# Fitting a nanobody to the strands and helices of TonB

An exposed beta sheet poses an awkward chemical problem. Greasy side chains that favor burial sit beside hydroxyls, charges and backbone groups that need partners once water is pushed aside. The site here, on the energy transducer TonB from Flavobacterium, presented that mixture across its strands and the neighboring helices and loops.

The target sequence: MQKISVIKVESKPKNKLHGNDNKVYNLTLVKSLPKYPGGIEKFHVFLTKNYVVPKEVAEDEQPSGAVFATIIIEKDGAVSDIEILRDFGYGSGKELERVLRLCPNWIPATIDGEPVRCLYSIPYYVR

The starting nanobody: EVQLVESGGGLVQAGGSLRLSCVASGINVSLYLIAWYRQPPGNERDWVATIWFGFIFYADSVKGRFTVSRDNAKNTLYLQMNSLEPEDTATYYCWDVYSDIWGQGTLVTVSS

Backbone model:
Amino acid sequence: MQKISVIKVESKPKNKLHGNDNKVYNLTLVKSLPKYPGGIEKFHVFLTKNYVVPKEVAEDEQPSGAVFATIIIEKDGAVSDIEILRDFGYGSGKELERVLRLCPNWIPATIDGEPVRCLYSIPYYVR
Amino acid sequence: EVQLVESGGGLVQAGGSLRLSCVASGINVSLYLIAWYRQPPGNERDWVATIWFGFIFYADSVKGRFTVSRDNAKNTLYLQMNSLEPEDTATYYCWDVYSDIWGQGTLVTVSS
């Protein structure tokens, strides 16, 4: 289950403008997307540099696999709520979680210049 | 409300080609992390390919034969499958990682 904090104080009525102050926004709702410092290319370098390929994958040229995670980029840029949605075994997901906990603060998403909490999805291809 | 609808599956002979479509609503295919998976009969779902912003990744078993593309105006992803083999027989799904929503799937059968 995704931890999208669409906190509904009043569920039924659907036309609440802005639900809650601690809302987690999706990427389509923010004006400025969250950014890893130095951009997406530097984020890929960070992941590759810190990720330890599971022994089973490194020694057996098959199988490679993909790991999928979500994180929340907080108003101060901190990475939180790391959730591994799918992995391919061998501890591949846990290792991505470990690496993601090492992230420096990101540049947070904003709406009208104000930082907001934003859900972000991350793939990692392990080969 | 997020919905993903796959289409384009069918019966094809080995060596043939098919193009699958994943039409999305409630999400933006240019901003979201979306993956193609497949489920061979009686087996688990296997990762096929992923598109994430400007990056595309493929499983080794399909690399060089399958191509992912998108049409942002139609909010649609495509999976072009060439040089099909009987082992590619599966129900193919698109999956939005952000919402954890799957499409209903489209069946591809590759006969020898």

Residues are numbered sequentially along each chain, without an antibody numbering scheme. All structures and outcomes here were computed, and none was checked by experiment.

In the starting model, the binder's A35, Y37, W47, T50, W95 and V97 gathered around TonB's strand residue F68. CDR2 reached the target helix carrying I40, F43 and H44, while CDR1 met target L27 and T28. A script made each mutant from the running best.

## 1. Y98N

With Y98N in CDR3, the binder's predicted engagement with TonB was enhanced. The tyrosine had rested against target N26 and L119 and hydrogen-bonded to the N26 backbone. Asparagine instead bonded to the backbone of target L119 and touched L27. Binder Y32 also gained hydrogen bonds to the target backbone at L27 and T28, although binder W52 lost its bond to target S121. The smaller side chain may have let CDR1 settle closer. This mutant became the running best.

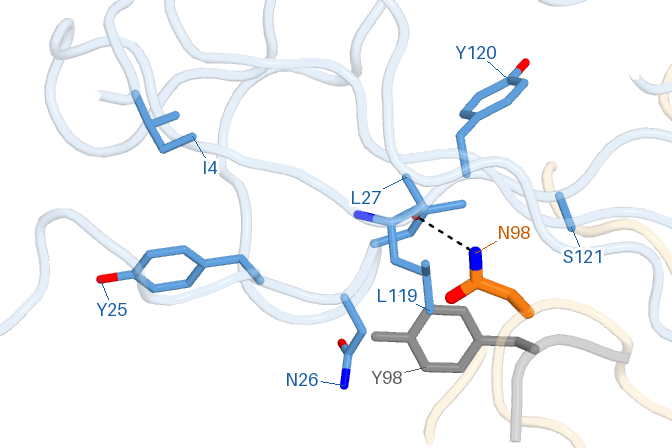
Y98N near TonB N26, L27 and L119, with the old side chain in gray, the new one in orange and target residues in blue. Dashes in these pictures mark polar contacts in a single prediction; the text goes by what most predictions agree on, which may be fewer bonds.

## 2. L33A

Once the binder acquired L33A in CDR1, the modelled complex was about as stable as before. Leucine had touched target F68, S121, I122 and P123, whereas alanine reached only P123. Binder T50 and N98 picked up contacts with target P123 and S121, respectively, which may have compensated. The running best kept its leucine.

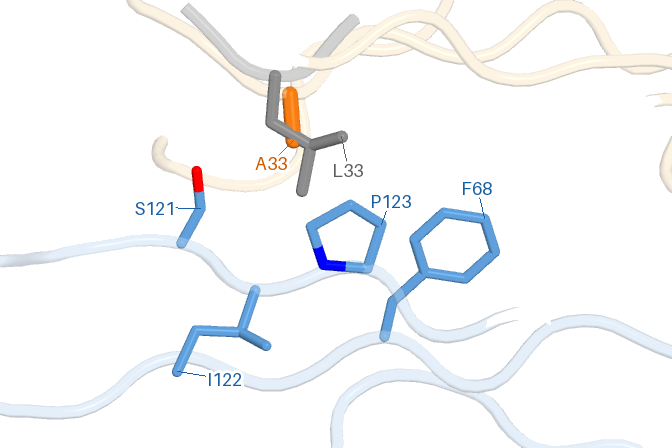
L33A beside TonB F68, S121, I122 and P123.

## 3. A35V, T50R and F53W

The combination of A35V, T50R and F53W hurt predicted binding badly and was dropped. Binder A35 in CDR1 and T50 in CDR2 had both lain against target F68, while binder F53 met target I40. The mutant could not be placed reliably. Every replacement added bulk, so crowding was plausible, but none could be singled out.

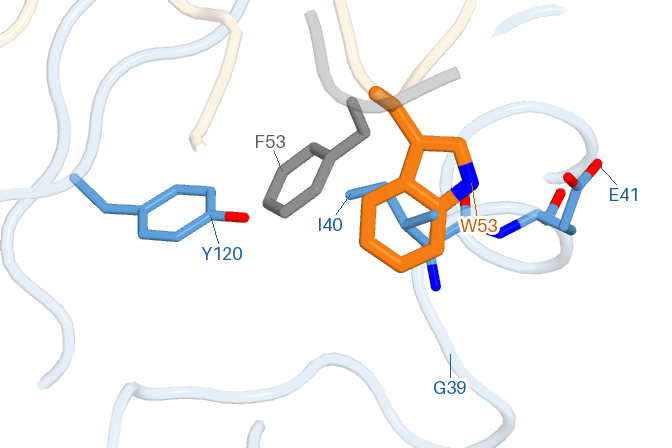
F53W laid onto the earlier design's pose, near TonB I40, E41 and Y120.

## 4. F57Y, W95Y and N98L

When the binder took on F57Y, W95Y and N98L, its computed engagement was severely impaired. In CDR2, Y57 still met target Y125. In CDR3, however, W95 had covered target F68, L85 and R86, and tyrosine only grazed R86. Binder L98 touched target L119 without asparagine's hydrogen bond, and binder Y32 lost its bonds to the target backbone. Either CDR3 replacement could have been costly, and the running best stood.

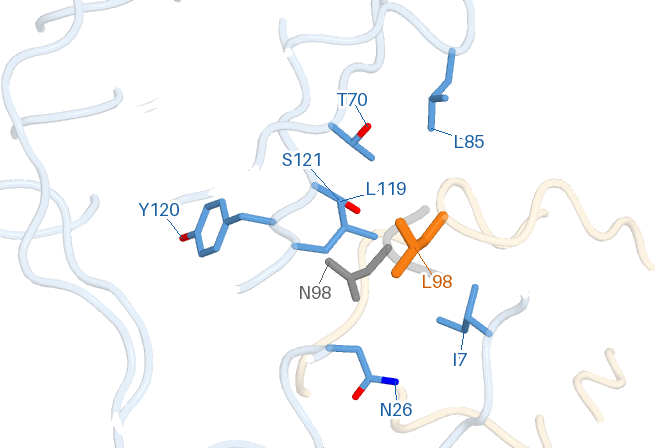
N98L among TonB N26, L119 and S121.

## 5. W52H and F53M

With W52H and F53M in CDR2, the complex was predicted to be less stable. Tryptophan had bridged target I40 and F43 on the helix and P123 on the strand, and phenylalanine had also leaned on I40. Both new side chains merely skimmed TonB. Losing that hydrophobic cover probably mattered, and neither replacement was kept.

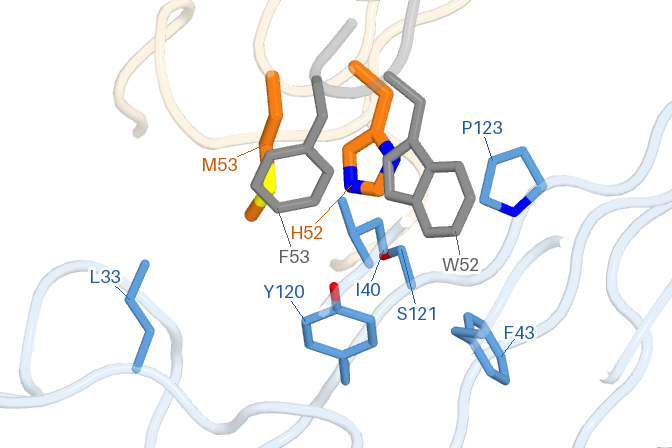
W52H and F53M with TonB I40, F43, Y120 and P123.

## 6. L33G, T50N and F53L

Together, L33G, T50N and F53L greatly weakened modelled binding. Glycine gave up the leucine's strand contacts, apart from a faint touch on target S121. Binder N50 stayed against target F68 and hydrogen-bonded to Y125, while binder L53 met target Y120 instead of I40. The nanobody shifted, and its Y32 lost its bonds to the target backbone. Glycine may have loosened CDR1, though its effect was not isolated. The mutant was discarded.

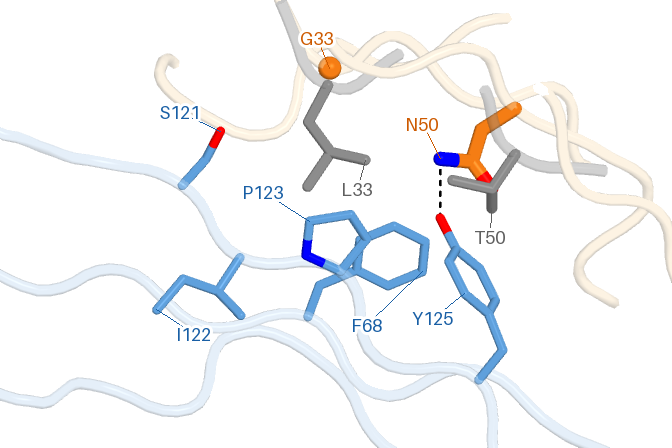
L33G and T50N facing TonB F68, S121, P123 and Y125.

## 7. V97M

Given V97M alone in CDR3, the binder's expected engagement fell sharply. Methionine retained valine's contacts with target F68 and S121 and added A69 and L85. Elsewhere, binder Y32 lost its bonds to the target backbone, and binder Y37 left target R86. The longer chain may have acted as a wedge, gaining local contacts at the expense of the wider fit. Valine stayed.

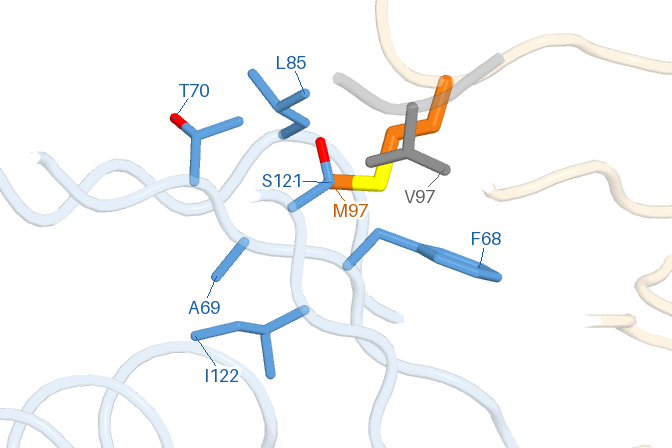
V97M beside TonB F68, A69, L85 and S121.

## 8. T50P, F55L and N98D

After T50P, F55L and N98D, the computed complex was far less stable. Binder L55 preserved the contacts with target I40, E41 and H44, but binder P50 met target Y125 in place of F68. Binder D98 hydrogen-bonded to target S121 rather than the L119 backbone. The whole binder moved, and its Y32 lost its hydrogen bonds to target L27 and T28. Proline's constrained backbone or the new charge might have been responsible. Nothing was carried forward.

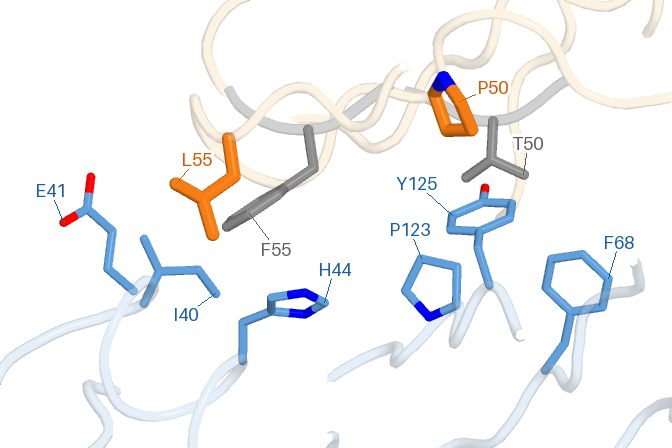
F55L and T50P near TonB I40, H44, F68 and Y125.

## 9. Y32F, A35W and V97K

The Y32F, A35W and V97K replacements did great harm to predicted binding, and no dependable arrangement emerged. Phenylalanine removed the hydroxyl from a residue that had bonded to the target backbone at L27 and T28. The others put a large ring and a positive charge where small nonpolar groups had met target F68. Any of these could have disrupted the fit, and the running best was unchanged.

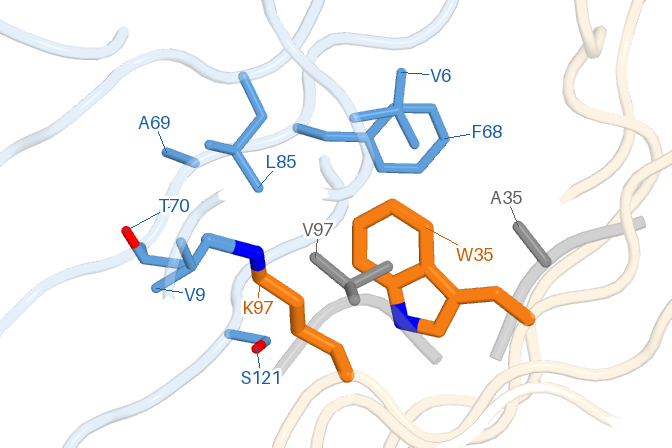
V97K and A35W around TonB F68, L85 and S121.

## 10. F53L and F55M

When the binder took on F53L and F55M in CDR2, its modelled engagement was essentially preserved. Both side chains still touched target I40, although methionine lost the contacts with target E41 and H44. This suggested that neither position strictly needed an aromatic ring. With no clear gain, the running best kept both phenylalanines.

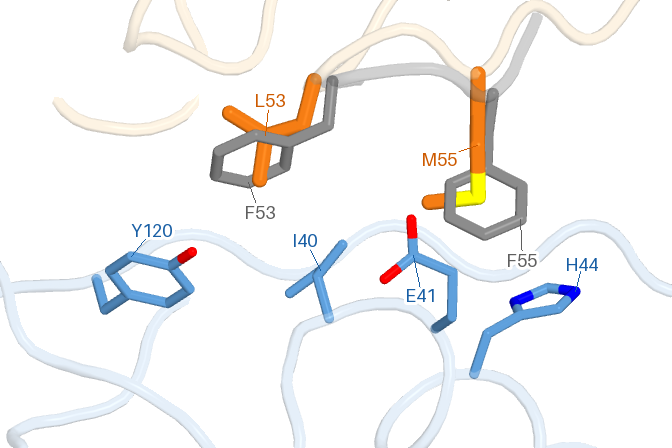
F55M and F53L alongside TonB I40, E41 and H44.

## 11. L33D

With L33D in CDR1, the predicted complex became much less stable. Aspartate hydrogen-bonded to target S121 but gave up F68, I122 and P123, and binder N98 lost its bond to the target's L119 backbone. Since alanine had been tolerated here, lost bulk was an unlikely explanation. More probably, one hydrogen bond could not repay the cost of stripping water from a carboxylate. The replacement was rejected.

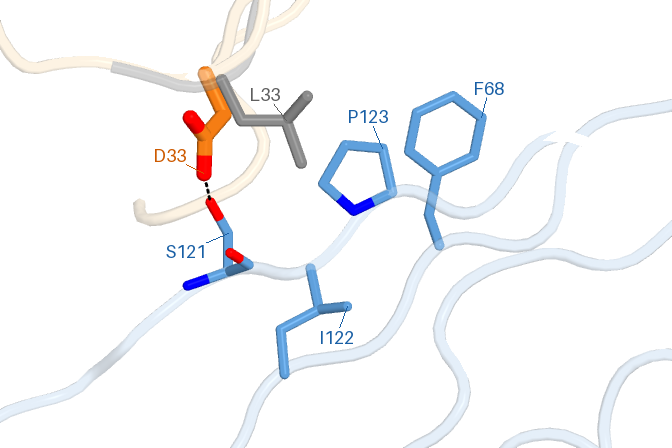
L33D next to TonB F68, S121 and P123.

## 12. Y32H and L33P

The Y32H and L33P pair in CDR1 helped predicted binding. Histidine exchanged tyrosine's packing and backbone bonds at target L27 and T28 for a hydrogen bond to T28. Proline kept the contacts with target S121 and P123 while releasing F68 and I122. Binder N98 gained hydrogen bonds to target S121, and binder T50 reached target P123. Proline may have steadied the loop, but the credit belonged to the pair, which entered the running best.

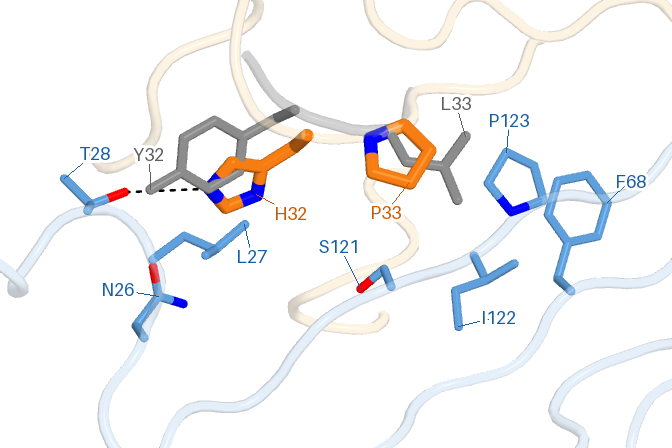
L33P and Y32H with TonB L27, T28, S121 and P123.

## 13. L31Y, F57W and S99D

On receiving L31Y, F57W and S99D, the binder was predicted to engage TonB more strongly. In CDR1, Y31 kept leucine's contact with target L33 and added L27. In CDR2, W57 extended from target Y125 to H44 and P123, spanning strand and helix. In CDR3, D99 hydrogen-bonded to target N26, where serine had had no steady partner. Together these gains apparently outweighed losses that included the salt bridge from binder D60 to target R127. All three replacements joined the running best.

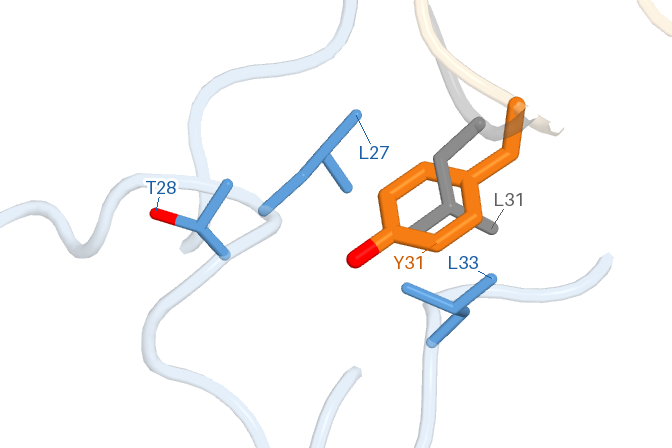
L31Y beside TonB L27, T28 and L33.

## 14. P33A

Once the binder acquired P33A, the computed complex was roughly as stable as before. Alanine retained target P123 but not S121. Binder N98 lost a hydrogen bond to that serine, while binder T50 regained target F68. Proline's rigidity therefore seemed dispensable in this CDR1, although it remained in the running best.

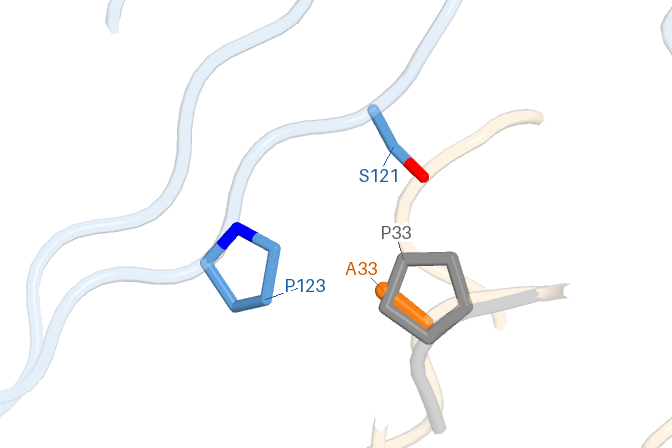
P33A near TonB S121 and P123.

## 15. Y31R and T50K

The Y31R and T50K replacements sharply reduced expected binding and were not kept. Binder Y31 had lain against target L27 and L33, and binder T50 against target P123. The mutant's position was too uncertain to assign new contacts. Long, positively charged chains probably suited these nonpolar patches poorly, though their separate effects were unknown.

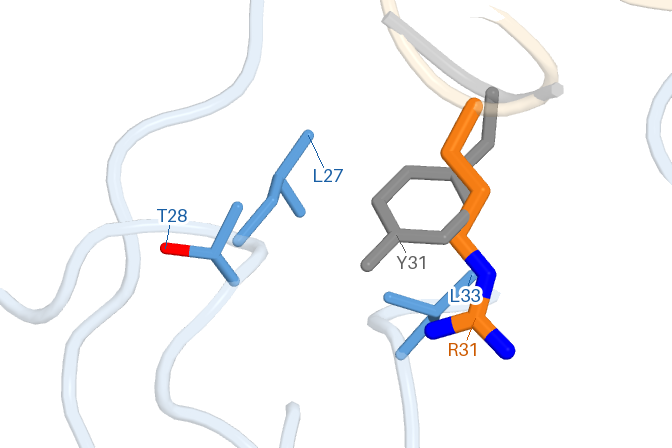
Y31R superimposed on the earlier design's pose, by TonB L27, T28 and L33.

## 16. F53K

With only F53K in CDR2, the binder's predicted engagement was severely impaired. Phenylalanine had rested on target I40, and the lysine mutant found no convincing placement. Leucine had been tolerated here alongside F55M, so the charge was a likelier culprit than the missing ring. The running best retained F53.

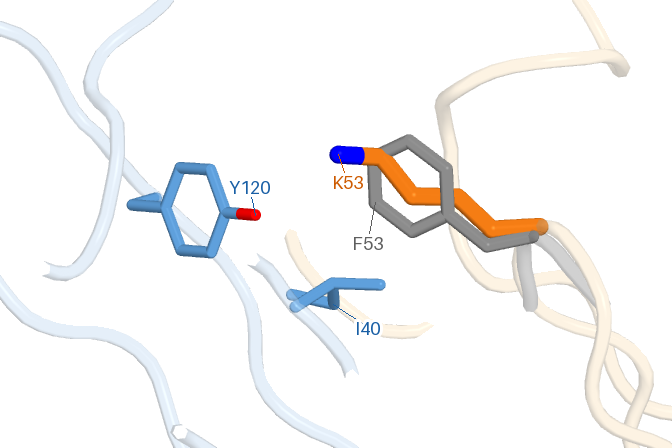
F53K laid onto the earlier design's pose, near TonB I40 and Y120.

## 17. W52Y, W57V and V97E

After W52Y, W57V and V97E, the modelled complex was far less stable, with no trustworthy geometry. Binder W52 had covered target I40, F43, Y120 and P123, and binder W57 had covered target H44, P123 and Y125. Shrinking both may have removed too much packing, while glutamate introduced a charge where valine had met target F68. The mutant was set aside.

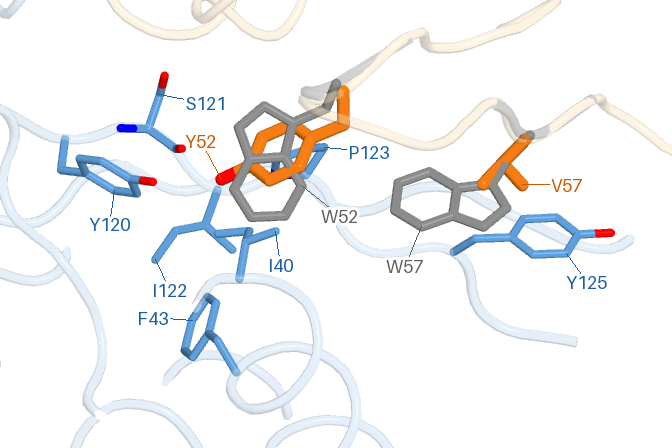
W52Y and W57V overlaid on the earlier design's pose, with TonB I40, F43, P123 and Y125.

## 18. F55Y

The F55Y replacement in CDR2 was about neutral for predicted binding. Tyrosine stayed against target H44 and hydrogen-bonded to E41 but left I40, while binder W52 lost target Y120. The polar gain may have been offset by the lost packing, and the running best stood.

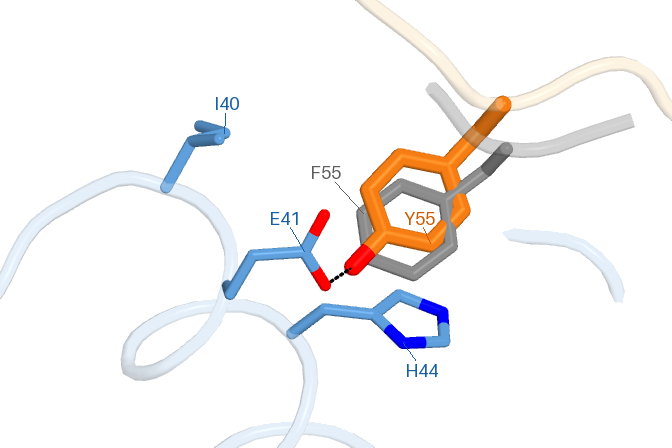
F55Y beside TonB I40, E41 and H44.

## What TonB wants from a binder

The best design overall was mutant 13, which carried L31Y, Y32H, L33P, F57W, Y98N and S99D. It was predicted to bind far better than the starting nanobody, with a confidently modelled interface.

The final sequence: EVQLVESGGGLVQAGGSLRLSCVASGINVSYHPIAWYRQPPGNERDWVATIWFGFIWYADSVKGRFTVSRDNAKNTLYLQMNSLEPEDTATYYCWDVNDDIWGQGTLVTVSS

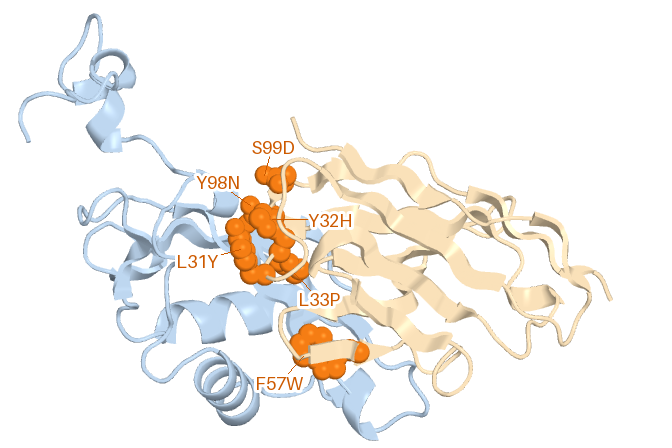
The final complex, with TonB in pale blue, the binder in pale orange and side chains that differ from the start as orange spheres.

The predictions favored a closely fitted, largely nonpolar cradle for target F68, built from the binder's small A35 and V97 and aromatic Y37, W47 and W95. They also favored broad rings at binder positions 52 and 57, bridging the target's helix and strand. Binder positions 53 and 55 accepted leucine and methionine together, and 55 also took tyrosine. At binder position 33, a compact nonpolar residue such as proline or alanine sufficed.

Around that core, the models preferred short polar side chains in CDR3, with N98 bonding to target S121 and D99 to target N26, while binder Y31 and H32 covered target L27. Only Y98N was shown to help on its own, as the other gains came in groups.

The clearest things to avoid were aspartate at binder position 33, lysine at 53 and the longer methionine at 97. Mutants that enlarged binder A35, replaced T50 or shrank the interface tryptophans also fared poorly, though always alongside other replacements. Overall, the predictions favored keeping charge off the hydrophobic patches and adding contacts only where the surrounding fit survived.